Sequence variants of a minibinder against a Pelagibius PAS domain-containing protein

The target, a PAS domain-containing protein from Pelagibius: MNHNVPADRGGPLLALKSPINQQGLEYWNRKRGNRRMPARADIEPAEFLKILPHIFLLDVQAKPLDFRYRLIGTKMDEHMMGSYTGLWMSQIAHQKAPSRIWSSCRRVTEERVPLSSDTPYVGKNKEFLTTEDLILPLSDDDDQVNMLLVTVGFV

The starting design, a 69-residue minibinder: SSRERFLRFVRKIELAGEAIRAEGGEGAEDEAREILQFLFRFYQDFMSPEQQREFQAAIERILQEVREQ

Modelled complex:
Amino acid sequence: MNHNVPADRGGPLLALKSPINQQGLEYWNRKRGNRRMPARADIEPAEFLKILPHIFLLDVQAKPLDFRYRLIGTKMDEHMMGSYTGLWMSQIAHQKAPSRIWSSCRRVTEERVPLSSDTPYVGKNKEFLTTEDLILPLSDDDDQVNMLLVTVGFV
Amino acid sequence: SSRERFLRFVRKIELAGEAIRAEGGEGAEDEAREILQFLFRFYQDFMSPEQQREFQAAIERILQEVREQ
């Protein structure tokens, strides 16, 4: 049974293992200030150059709900099957509903709070490993989520 | 304004290039190219087609400077 603990908008509710994700959550909290979420315009990737290879950015379509890969960091490209830039999650067989990533993205979009999810993967030496995926909502009106910033830590 | 925002984007990539040059090392140009093209795609929606061409030209100038280090 997977228990996703809801994160407080300004509190330290998420226990994150990866320094990449700790930095991502810290940055996101700083940029939102007293709001629920920062806007896309509040995010300045030049302020976190070291984590850029470990992120991806999704556009959120509300009706029907779907997510499109807008930007994919270079470390994420290396670990994904092919380039997904420009593709919608509904077009990707292992990511369309019902999938874990779809459900996590939907939950963040509906609840407007960060979510951490663990994803198994096979490492380059055939070892079984896990990524820690942090999904951070963005909103231009502090209400409707229109973009998701995802940071990925190898744990 | 749109012009002021564009100039801020250009300044940000200039600063990123300076940081990469200061660290130096093998692969600095490839790293710079990846970061600068990521920033282009991130800022692209806020730029006109003319501004996008100008931004890419700025990227190439920065990459040349990284190459010369």

The site combines nonpolar residues, among them Pro45, Leu49, Leu52, Leu57 and Leu71, with the charged Arg40, Glu44 and Arg70. At the start, the binder's second helix lays Phe38, Leu39 and Phe42 across the nonpolar surface, and Asp45, in the loop that follows, pairs with target Arg40 and Arg70. Its first helix brings Lys12 to target Glu44 and Ala16 to target Leu49. All the structures and binding changes described here are computed, and none has been measured.

The first candidate carries Lys12Gln/Phe46Gln, and computed binding goes up sharply. In the first helix, Gln12 gives up the lysine's salt bridge to target Glu44 but stays against that residue and hydrogen bonds to the backbone of target Ala46. In the loop, Gln46 settles against target Arg40, which the phenylalanine only grazed. Either mutation could account for the gain, since they arrive together. Both are kept, and this becomes the current lead.

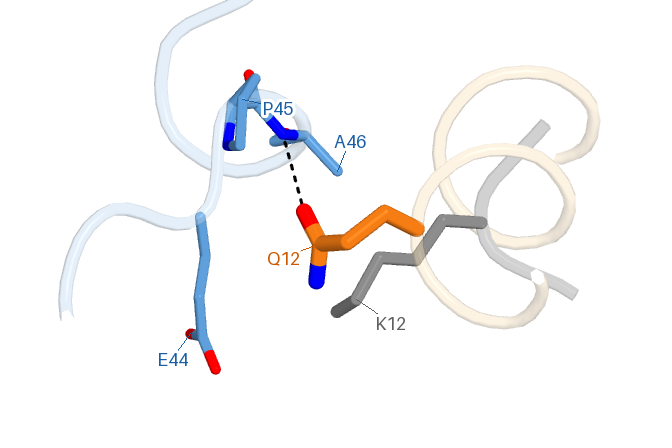
Lys12Gln beside target Glu44, Pro45 and Ala46, with the old side chain in gray, the new one in orange and target residues in blue. Throughout, dashed lines are the polar contacts of just the one model drawn; some don't hold up in repeat predictions, and the text doesn't count them.

With Glu14Asp, computed binding is essentially unchanged. This shortens an acidic side chain in the first helix, and neither version has a lasting contact with the target. The current lead keeps Glu14.

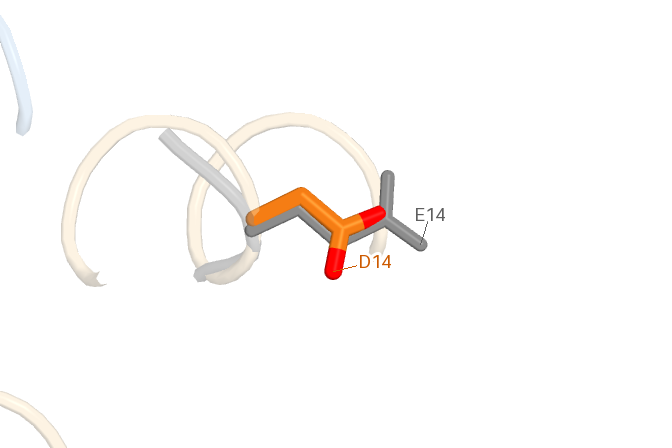
Glu14Asp, with no target residue near enough to draw.

Next comes Glu23Gln/Leu39Tyr, for which computed binding goes down. Neutralizing Glu23 in the first helix removes its salt bridge to target Lys50. Tyr39 still meets target Pro45, but the binder shifts: its second helix picks up new contacts, while Gln12 loses target Glu44 and Ala46, and Ala16 leaves target Leu49. The lost charge, the bulkier ring or both may be responsible, and neither mutation is kept.

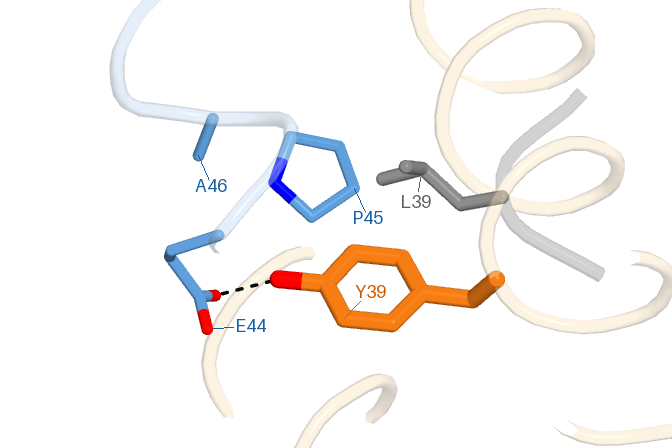
Leu39Tyr with target Glu44, Pro45 and Ala46.

Tyr43Trp sends computed binding down steeply. Either ring at this second-helix position rests on target Pro45, but with tryptophan the hydrogen bond from binder Gln12 to target Ala46 disappears. The larger indole may disturb how the neighboring helix sits, although the contacts only partly explain so large a drop.

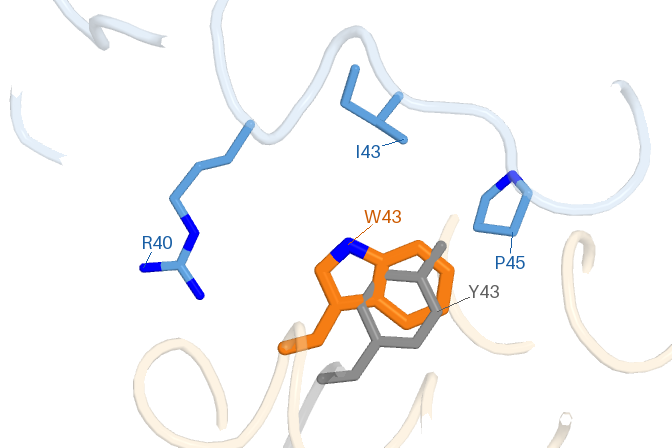
Tyr43Trp with target Arg40, Ile43 and Pro45.

In the binder's loop, Asp45Tyr takes computed binding a long way down. The salt bridges to target Arg40 and Arg70 vanish, and the tyrosine merely brushes Arg70. Binder Phe42 gains contact with Arg40, but Gln46 loses it, and Gln12 loses its backbone hydrogen bond. A neutral ring seems a poor substitute for a carboxylate beside these arginines.

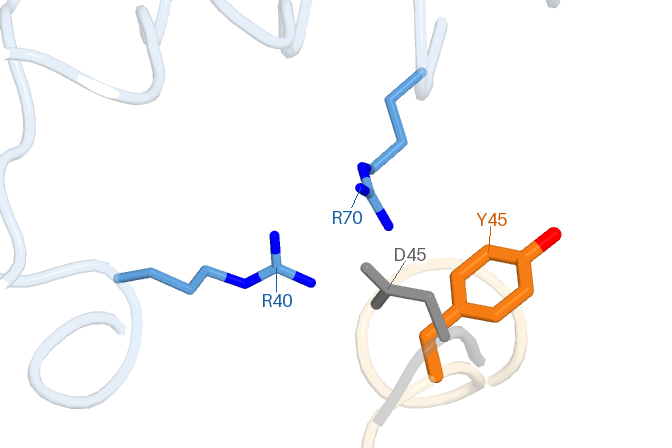
Asp45Tyr with target Arg40 and Arg70.

At the same position, Asp45Gln also brings computed binding down heavily. Glutamine lies against target Arg70 and hydrogen bonds to it, yet cannot form the salt bridges, and the same Gln12 and Gln46 contacts are lost. That a polar amide falls so far short suggests the negative charge itself matters. Asp45 stays.

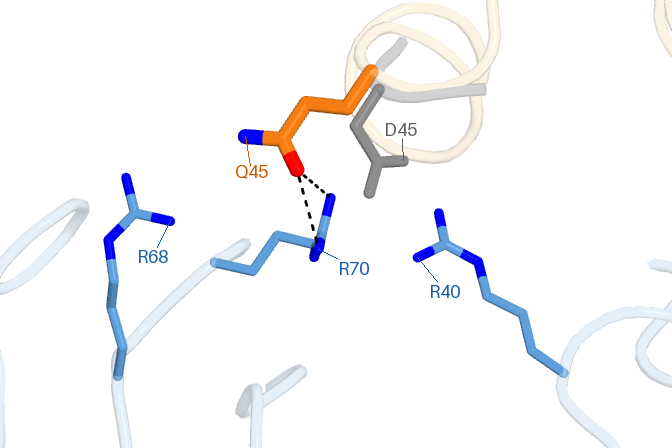
Asp45Gln with target Arg40, Arg68 and Arg70.

Leu7Glu leaves computed binding about where it was. Neither side chain at this first-helix position engages the target. Binder Glu34 loses its contact with target Thr74 at no evident cost, and the current lead stands.

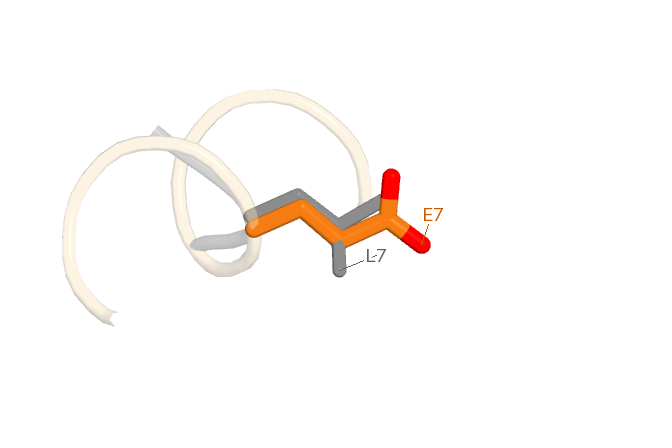
Leu7Glu, with no target residue within drawing range.

With Phe38Leu, computed binding goes up. The phenylalanine lay against target Leu52, Ile55 and Leu71; the leucine keeps Leu52 and Leu71 and exchanges Ile55 for Gly73. Along the same helix, binder Ile35 now reaches target Pro53, and Leu39 reaches target Leu52. A smaller side chain that is still nonpolar probably lets the helix fit more closely. This candidate becomes the current lead.

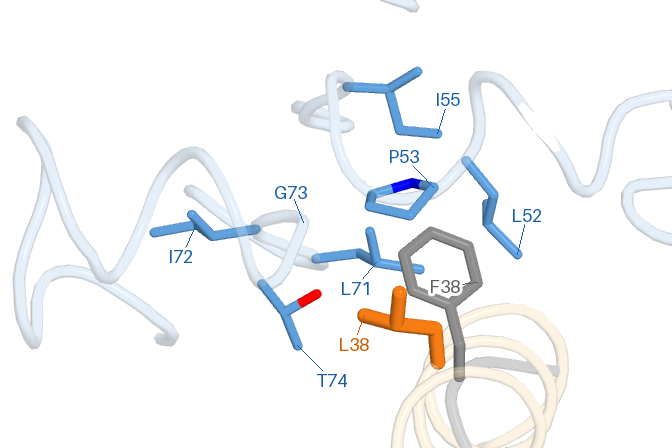
Phe38Leu among target Leu52, Pro53, Ile55, Leu71, Ile72, Gly73 and Thr74.

One residue along, Leu39Ile moves computed binding up again. Isoleucine touches target Pro45 and Leu52 just as leucine did, and the only addition is between binder Gln12 and target Pro45. Branching nearer the backbone may suit the shape of this surface, though the contacts say little about why. Ile39 is carried forward in the current lead.

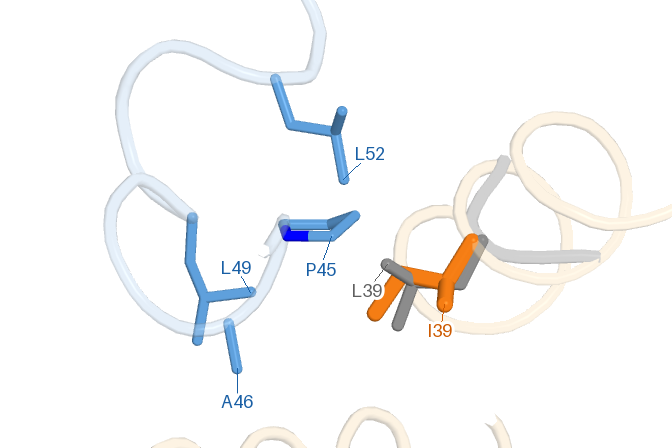
Leu39Ile with target Pro45, Ala46, Leu49 and Leu52.

The pair Arg21Met/Gln44Glu makes no appreciable difference to computed binding. These positions, in the first and second helices respectively, have no persistent target contact before or after. Making the binder more negative here appears to offer nothing, and the pair is not adopted.

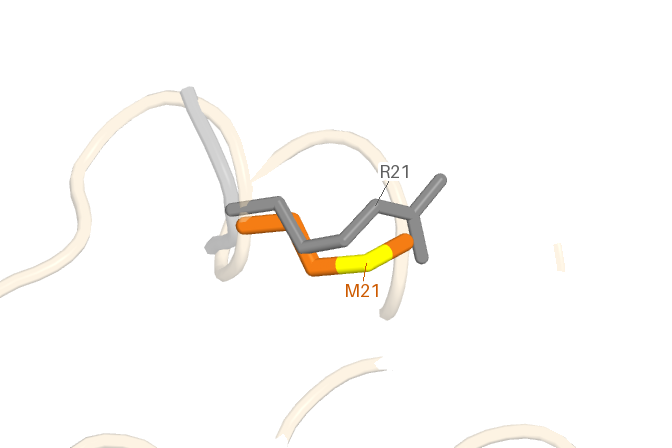
Arg21Met, with no target residue close enough to show.

For Leu38Asp, computed binding goes down. The aspartate stays against target Leu52, Gly73 and Thr74 and adds hydrogen bonding to Thr74, including its backbone, but lets go of Leu71. Binder Ile35 loses target Pro53, the Glu23 salt bridge to target Lys50 breaks, and binder Glu34 ends up near the like-charged target Glu78. The new hydrogen bonds apparently cannot repay these changes and the cost of stripping water from a carboxylate on a nonpolar surface. Leu38 is retained.

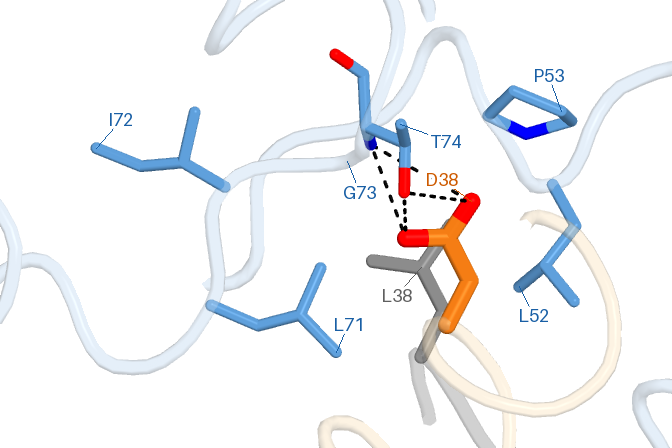
Leu38Asp among target Leu52, Pro53, Leu71, Ile72, Gly73 and Thr74.

Back in the first helix, Gln12Met brings computed binding down. Methionine touches target Glu44 and Ala46 but has no amide to reproduce the hydrogen bond to the Ala46 backbone. Contact with target Pro45 goes too, and binder Leu15 parts from Ala46. Target Glu44 gains a salt bridge from binder Arg8 and a hydrogen bond from Tyr43, which seem not to compensate.

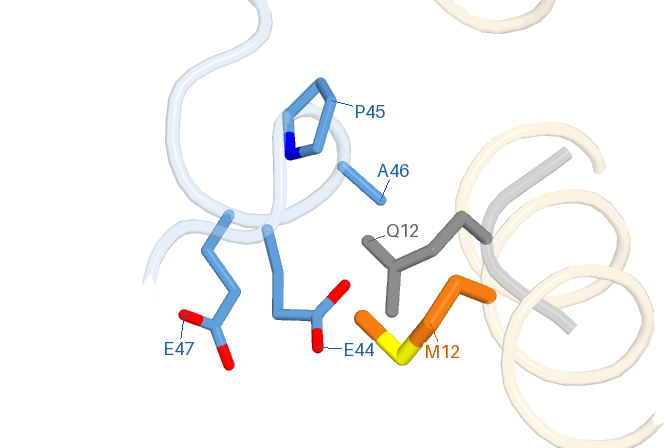
Gln12Met with target Glu44, Pro45, Ala46 and Glu47.

With Gln12His, computed binding likewise goes down. Histidine retains only target Glu44, and binder Arg8, Leu15 and Tyr43 respond as they did to methionine. Although an imidazole can hydrogen bond, it makes no such bond to target Ala46 here, so glutamine's reach and geometry probably matter as well as its polarity. The current lead keeps Gln12.

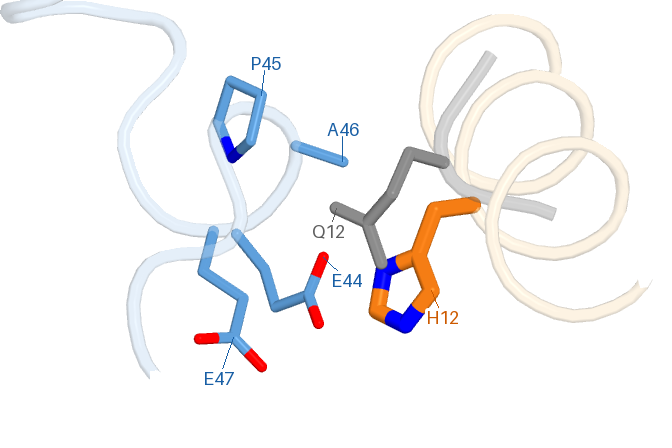
Gln12His with target Glu44, Pro45, Ala46 and Glu47.

Phe9Tyr holds computed binding about level. This first-helix ring makes no stable contact with the target, with or without the hydroxyl. Target Leu52 trades binder Ile39 for Ile35, seemingly an even exchange, and the mutation is not kept.

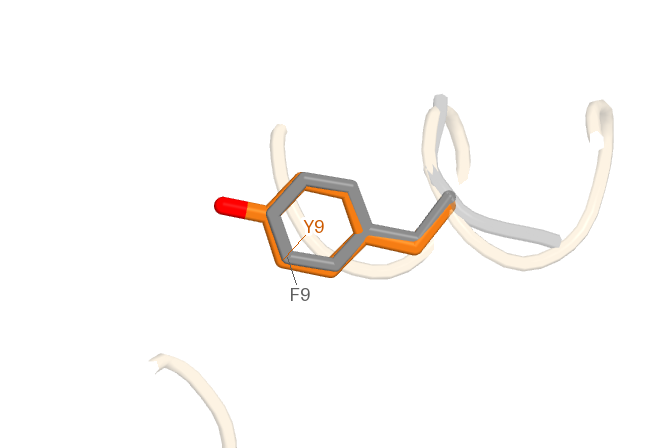
Phe9Tyr, with no target residue near enough to appear.

In the second helix, Glu34Leu/Tyr43Glu drives computed binding far down. Leu34 loses the glutamate's hydrogen bond and contact with target Thr74. Glu43 remains against target Pro45 and forms a salt bridge to Arg40, while binder Arg8 pairs with target Glu44. However, binder Gln12 now touches target Ala46 without the hydrogen bond, Leu15 loses Ala46, and Ile39 loses target Leu52. The added ion pairs appear unable to offset this, though the loss cannot be assigned to either mutation alone. Both are dropped.

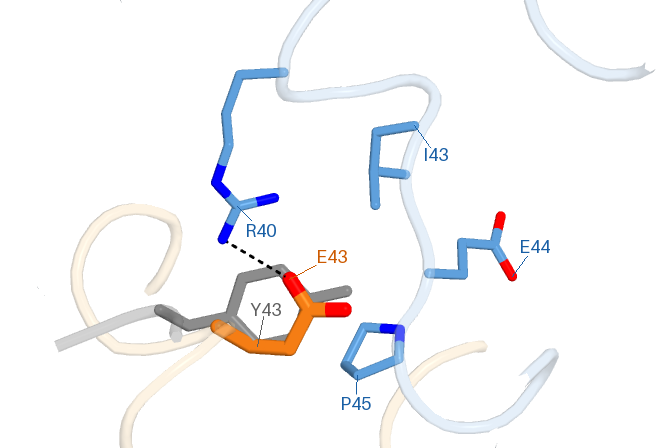
Tyr43Glu with target Arg40, Ile43, Glu44 and Pro45.

Ala16Ser takes computed binding down. Both residues sit against target Leu49, so the contacts do not explain the difference. Plausibly a hydroxyl is less suited than a methyl to lying beside leucine, and serine is also a poorer helix former. Ala16 stays.

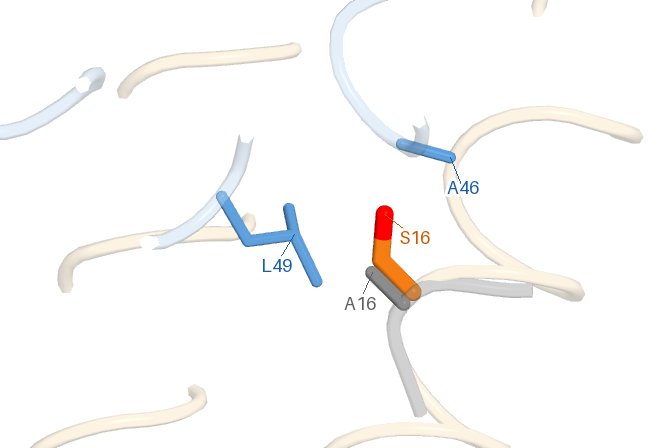
Ala16Ser with target Ala46 and Leu49.

The best design of the series carries Lys12Gln/Phe38Leu/Leu39Ile/Phe46Gln. Its computed binding is far above that of the start, and its interface is predicted with confidence.

Its sequence is: SSRERFLRFVRQIELAGEAIRAEGGEGAEDEAREILQLIFRFYQDQMSPEQQREFQAAIERILQEVREQ

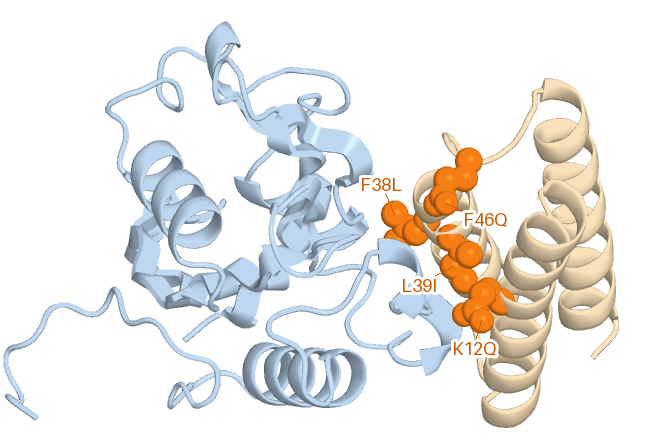
The whole final complex, with the target in pale blue, the binder in pale orange and side chains that differ from the start as orange spheres.

Against this target, the predictions favor a closely fitted nonpolar center with specific polar contacts around it. Binder positions 38 and 39 do best with medium-sized aliphatic side chains: leucine against target Leu52, Leu71 and Gly73, and isoleucine against target Pro45 and Leu52. Binder Phe42, never varied here, covers target Ile43, Pro45, Leu57 and Leu71. Tyrosine is preferred at position 43, over target Pro45, and alanine at position 16, beside target Leu49.

Around that center, the predictions favor aspartate at binder position 45 for target Arg40 and Arg70, and glutamine at position 12 for the backbone of target Ala46. Binder Glu23, Glu34 and Gln46 meet target Lys50, Thr74 and Arg40 respectively, though no candidate isolates their contributions. The changes to avoid are a neutral residue at 45, a carboxylate at 38, tryptophan at 43, serine at 16 and anything that costs Gln12 its hydrogen bond. The mutations tried away from the interface, at binder positions 7, 9, 14, 21 and 44, leave predicted binding much the same.